User: The target is a bacterial cytoplasmic protein: MQRITQDFINKLPVFKNHKDAYDFFEENFKDFRFAGLELLDGQYCRYYDIVYDMNAYGEFLEMKVKAFENKEISNGKSLGDVNIYHRVKIFENGNVYI
The starting design is a 73-residue minibinder: MKPIHTIKQFVEEVKKHLSPEEQKVFDELVKENLDHLKKLEKKLSSFEMRYIADNFIKAAKKKHEEILKELLN

Folding the sequences together gives this model.
């Protein structure tokens, strides 16, 4: 299981578009899973998760889905657990935020 | 709460929460992300499709709101 490092982030190439960036990450990480999207500043930002622990990731998603369905206040803050997964945001123009 | 297992179930569930105009936005989102949804369907992921359904509901509603704001300016 490969973890993303700050050195990897600092050496990212310039991507032409979302597909260019997606293909680059899919090639470099084994478990690069689509996690949804959000409209930000007039363009769609797609969310992907580099998953390090699939069992914990599944439990985390189940918990978030159940909290939404029960209209519960979340645990206050939705902070990603870097030991379970790392979120990668890819915009339509190919910009990447990690 | 039931997980969503198929793209058909995904579409049916999301549309329950959307107006007809919001559904048009959603249809385009499905089309643009179909390959990703197919990969998730094949993996039989437990709650991933449901998590993404909630996400698409929010995105479609927000895009529709932005379209309305542009028309009112």
């Amino acid at each position: 299981m490969q973890r993303i490092t700050q050195d990897f982030i600092n050496k990212l190439p310039v991507f032409k578009n979302h597909k260019d960036a997606y293909d680059f990450f899919e090639e470099n990480f084994k478990d690069f899973r689509f996690a949804g999207l959000e409209l930000l500043d007039g363009q769609y930002c797609r969310y992907y998760d580099i998953v390090y622990d699939m069992n914990a990731y599944g439990e985390f998603l189940e918990m978030k889905v159940k909290a939404f369905e029960n209209k519960e206040i979340s645990n206050g803050k939705s902070l990603g657990d870097v030991n379970i997964y790392h979120r990668v945001k890819i915009f339509e123009n190919g910009n990447v935020y990690i | 709460m039931k997980p969503i297992h198929t793209i058909k179930q995904f579409v049916e569930e999301v549309k329950k929460h959307l107006s007809p105009e919001e559904q048009k936005v959603f249809d385009e989102l499905v089309k643009e992300n179909l390959d990703h949804l197919k990969k998730l369907e094949k993996k039989l992921s437990s709650f991933e499709m449901r998590y993404i359904a909630d996400n698409f509901i929010k995105a479609a509603k927000k895009k529709h709101e932005e379209i309305l704001k542009e028309l009112l300016n």
Where do they meet?

Reply: Binder helices 2 and 3 cover target strands bearing F34, L37 and L39, and helix 3 also meets a target helix bearing L61, V65 and F68. All structures and binding effects here are computed, not measured.

User: Might the binder's F47A/D54V variant bind more poorly?

Reply: No, it is predicted to bind better and becomes the working design. A47 still touches target E62, which gains a salt bridge to binder R50. V54 keeps target F68 and adds V65. Valine plausibly suits this nonpolar patch better than aspartate, though either mutation could be responsible.

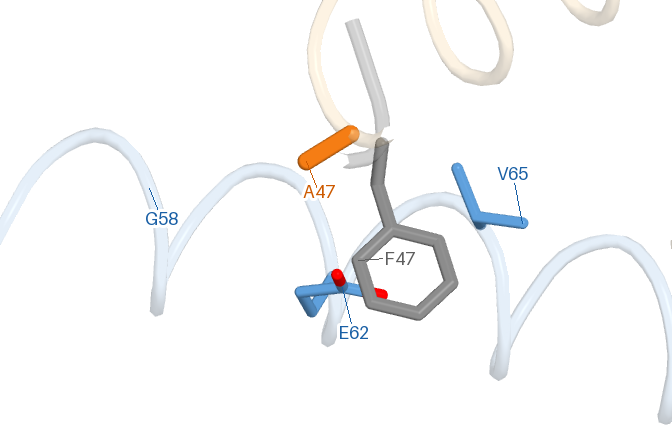
F47A near target G58, E62 and V65, with the old side chain gray, the new orange and target residues blue. Throughout, dashed lines are the polar contacts of just the one model drawn; the text goes by what most predictions agree on, which may be fewer bonds.

User: Does L40F/E48Y make it a weaker binder?

Reply: Yes, weaker in the prediction. Binder position 40 still touches target F34. Y48 gains a hydrogen bond to that residue's backbone but gives up the salt bridge to target R33, perhaps a poor trade.

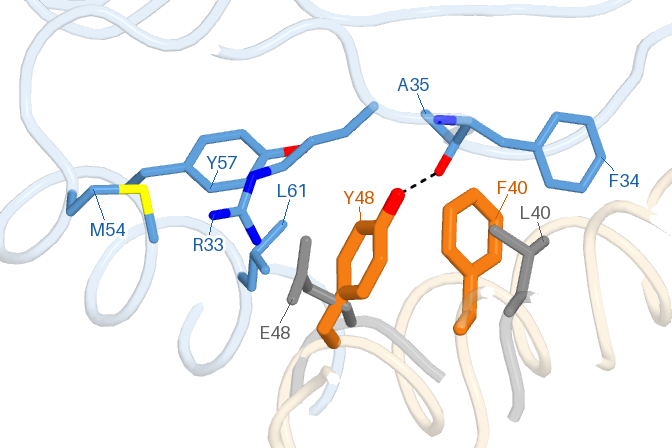
L40F/E48Y near target R33, F34 and L61.

User: What would you expect from L40K/Y51L?

Reply: Expect weaker binding. Binder K40 loses the packing against target F34. L51 keeps target L61 but loses A35, K64 and tyrosine's hydrogen bond to R87. Either mutation could matter.

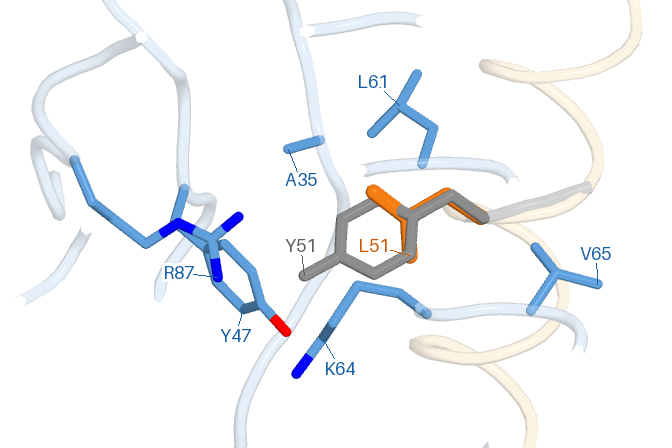
Y51L near target A35, L61, K64 and R87.

User: Does A47Y/E66V reduce affinity?

Reply: Yes, predicted affinity falls. The two positions still touch target E62 and L39 respectively, but binder K62 loses its hydrogen bond to the target L39 backbone, which may contribute.

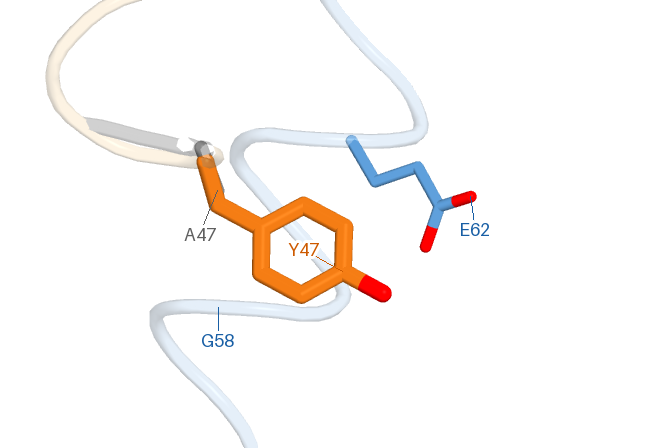
A47Y near target G58 and E62.

User: Might Y51F/I52F bind more poorly?

Reply: Yes, far poorer binding is expected. Binder F51 keeps the ring's packing but lacks the hydroxyl that bonds to target R87. F52 keeps target F34 and loses A35, whose backbone also loses its bond to binder N55. The larger side chain may fit the strand badly.

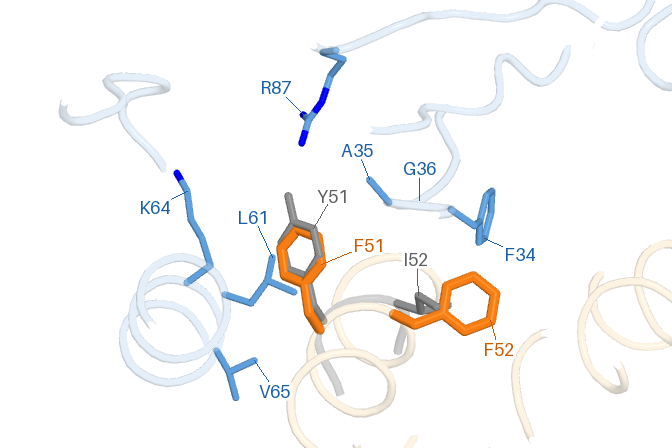
Y51F/I52F near target F34, A35 and R87.

User: Does Y51F/K63T weaken the binder?

Reply: Yes, it is predicted to be weaker. The bond to target R87 disappears again, while binder T63 loses target L39 and gains a hydrogen bond to Y44. The drop is smaller than in the previous round, suggesting that I52F adds harm there.

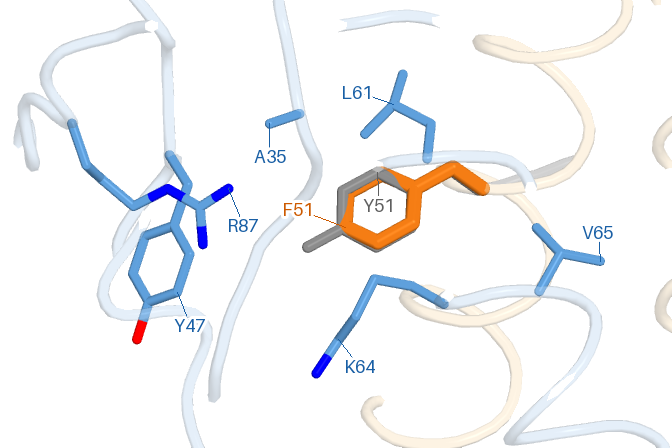
Y51F near target L61, K64 and R87.

User: What would you expect with K15Y/H17Y?

Reply: Expect roughly unchanged binding, so the working design stays. Binder position 15 has no stable target contact with either residue, and Y17 rests against target F68 as histidine does.

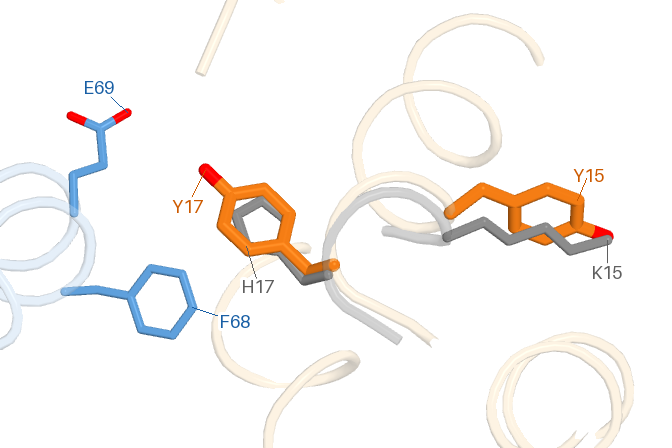
K15Y/H17Y with target F68 and E69.

User: Does I52F/A59F lower affinity?

Reply: Yes, computed affinity drops sharply. Binder F52 adds target G36, and F59 reaches beyond target L37 to E38, L39 and Y44. However, binder Y51 and N55 lose their interactions with target A35, so the added bulk may displace helix 3.

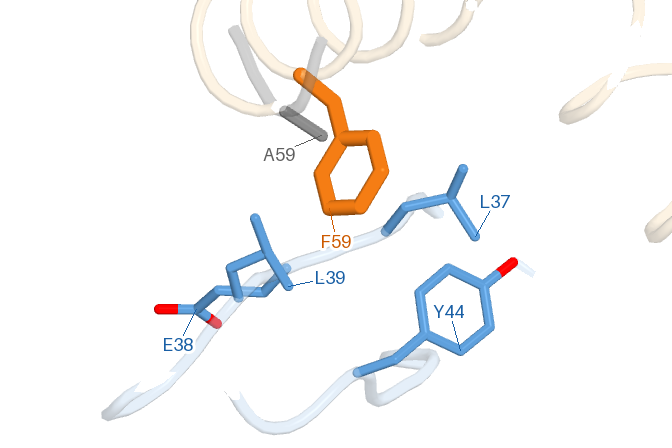
A59F near target L37, E38, L39 and Y44.

User: Might H36V/L44E bind more poorly?

Reply: No, predicted binding is similar, and neither mutation is kept. Binder V36 preserves the packing on target F34, while position 44 loses only a glancing contact with target R33 and F34.

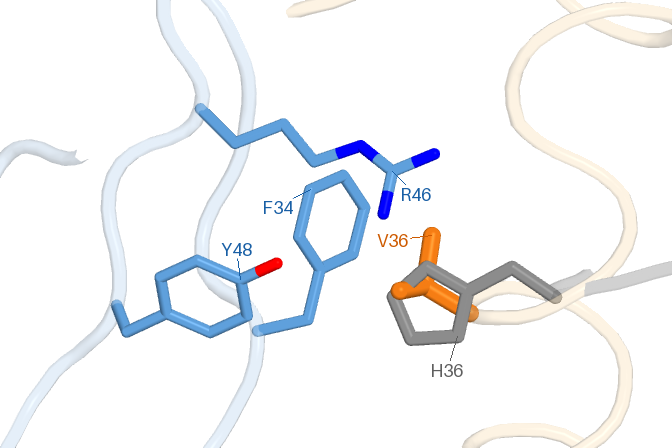
H36V near target F34, R46 and Y48.

User: Does H17V/A59W make a weaker binder?

Reply: Yes, much weaker as modelled. Binder V17 loses target F68. W59 adds target E38 and Y44, but binder K62 and K63 stop packing against target L39. Again, a large residue at 59 seems to crowd out its neighbours.

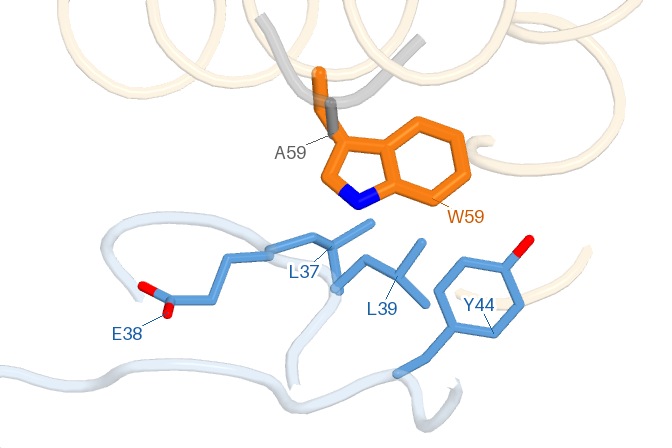
A59W near target L37, E38, L39 and Y44.

User: What would you expect if H17Y/L44G were applied?

Reply: Expect stronger binding, and this becomes the working design. Binder Y17 keeps target F68, and G44 gives up a marginal contact. Binder H36 and K39 gain hydrogen bonds to target Y48 and Y22 respectively. Since the earlier H17Y pair is neutral, glycine may help by relaxing the loop, but no round isolates it.

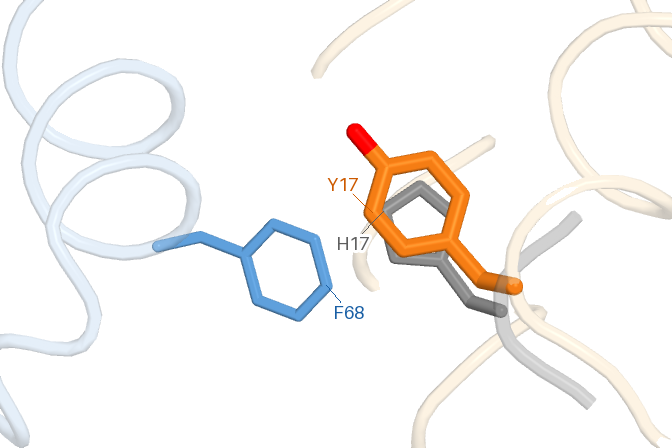
H17Y beside target F68.

User: Does M1Y/N33E reduce affinity?

Reply: Yes, predicted affinity falls steeply. Binder position 1 loses its backbone hydrogen bond to target E69. E33 loses asparagine's bond to target R46 and only grazes F34. A new salt bridge from binder E32 to target R46 apparently cannot compensate.

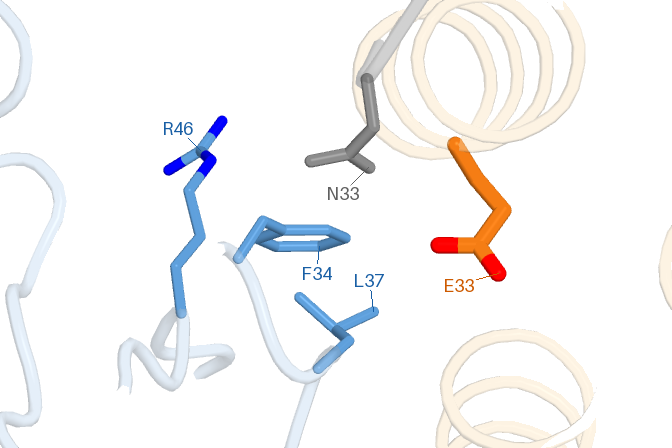
N33E near target F34, L37 and R46.

User: Might N33Y/H36V bind more poorly?

Reply: Yes, far poorer binding is expected. Binder Y33 lies along target F34, G36 and L37 and bonds to the backbone there, but forfeits the bond to R46. V36 keeps target F34 while losing Y22 and the bond to Y48. The new contacts seem a poor substitute for these polar links.

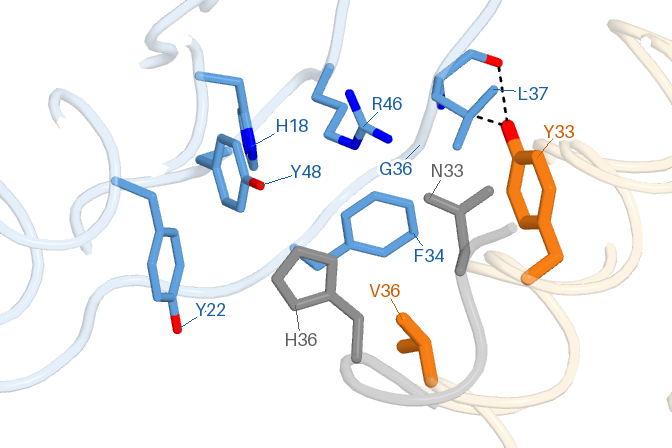
N33Y/H36V near target F34, L37, R46 and Y48.

User: Does A47R/R50F weaken binding?

Reply: Yes, weaker binding is predicted. The salt bridge to target E62 passes from binder position 50 to R47, and F50 lies against target V65 and E69. Binder V54 loses target V65 and binder I57 loses target F68, which may explain the decline.

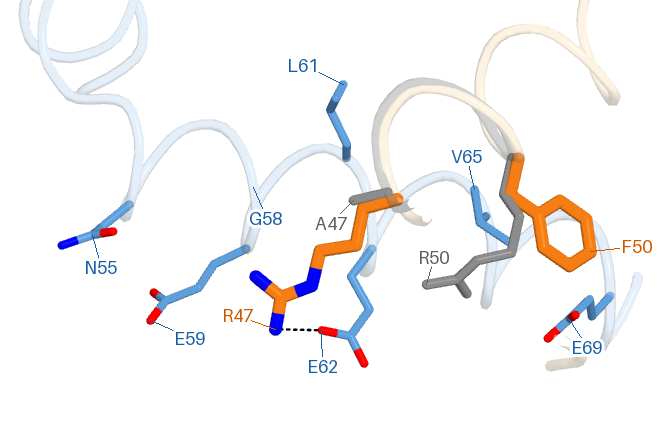
A47R/R50F near target G58, E62, V65 and E69.

User: What would you expect from K39E/L40I?

Reply: Expect little change in binding, so the working design stands. Binder E39 loses the hydrogen bond to target Y22 and sits near the similarly charged E26. I40 meets target F34 more fully than leucine does, so the effects may cancel.

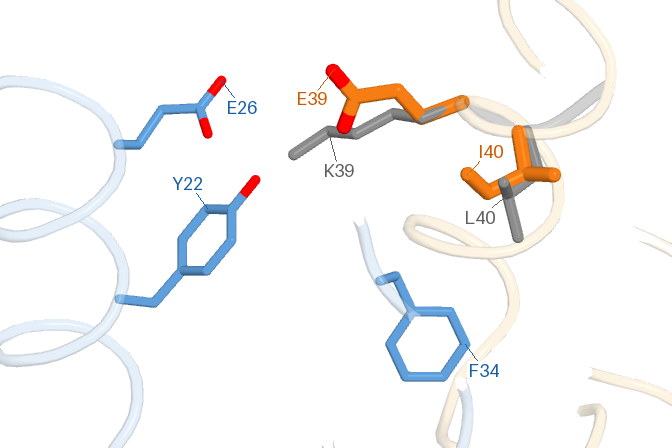
K39E/L40I near target Y22, E26 and F34.

User: Does N33Q/K62W lower affinity?

Reply: Yes, predicted affinity is far lower. Binder N33 and K62 ordinarily bond to target R46 and the L39 backbone respectively. The variant cannot be placed reliably on the target, so its contacts offer no explanation.

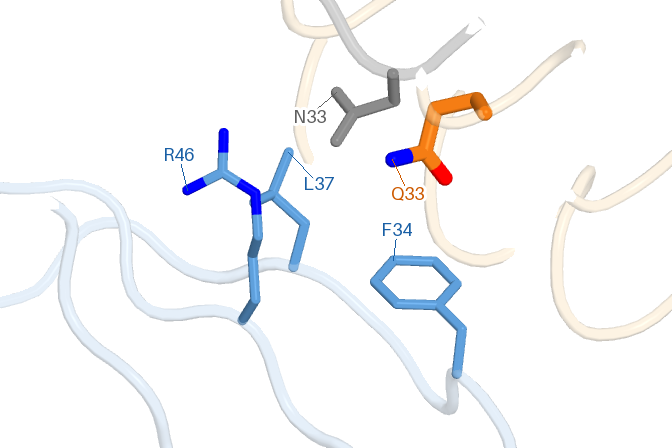
N33Q with target F34, L37 and R46.

User: Might L29Y/Y51E bind more poorly?

Reply: Yes, poorer binding is expected. Binder Y29 keeps target L37 and Y44. E51 gains a salt bridge to target K64 but loses A35 and the bond to R87, suggesting that charge cannot replace tyrosine's ring and hydroxyl.

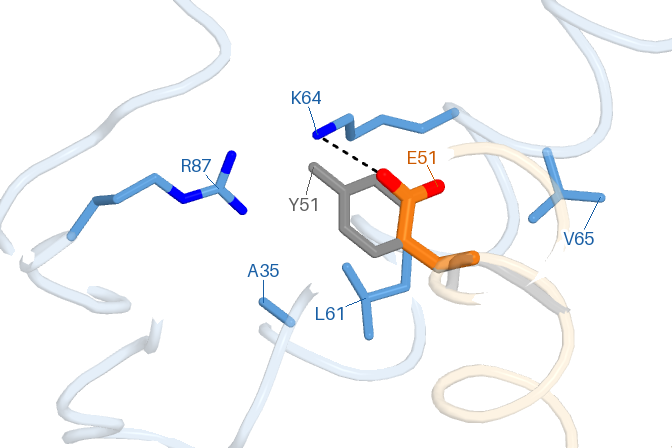
Y51E near target A35, K64 and R87.

User: Does H36N/I52V make a weaker binder?

Reply: No, a stronger one is predicted, and it becomes the working design. Binder N36 loses target Y22 but keeps F34 and the bond to Y48. V52 retains target F34 and A35. Binder N55 shifts its hydrogen bond from the backbone of target L37 to that of A35, and binder A59 regains target L37. Smaller side chains may let the helices settle, though neither mutation can be credited alone.

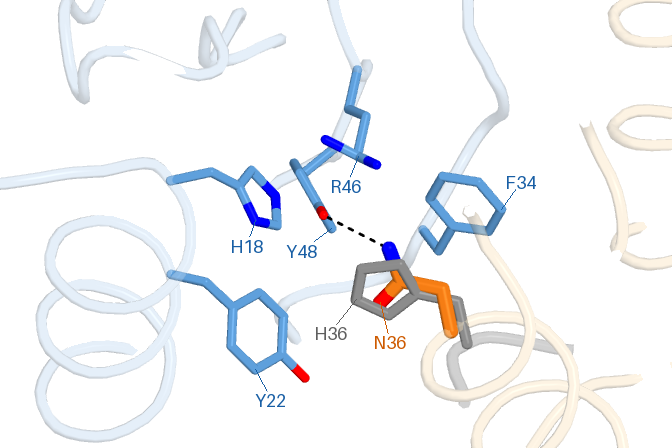
H36N near target Y22, F34 and Y48.

User: Which design is best overall?

Reply: The one carrying H17Y/H36N/L44G/F47A/I52V/D54V, predicted to bind far better than the start, with a confidently modelled interface: MKPIHTIKQFVEEVKKYLSPEEQKVFDELVKENLDNLKKLEKKGSSAEMRYVAVNFIKAAKKKHEEILKELLN

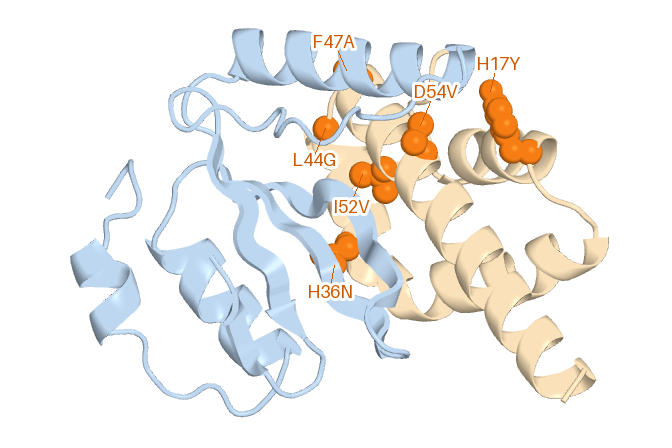
The final complex, with the target pale blue, the binder pale orange and side chains that differ from the start as orange spheres.

User: What does this target want from a binder?

Reply: The mutations come in pairs, so each preference is an inference. On binder helix 3, the predictions favor Y51, whose ring packs against target A35, L61 and K64 while its hydroxyl reaches R87. They favor compact nonpolar residues around it: V52 and A59 against the strands, V54 against target V65 and F68, and A47 beside target E62.

They also favor keeping the polar links from binder N33 to target R46, binder E48 to target R33, binder R50 to target E62 and binder K62 to the target L39 backbone. Asparagine suits binder position 36, bonding to target Y48, as do a ring at 17 against target F68 and glycine in the loop at 44.

The predictions argue against replacing binder N33 or Y51, and against large aromatics at 52 or 59, even when these touch more of the target.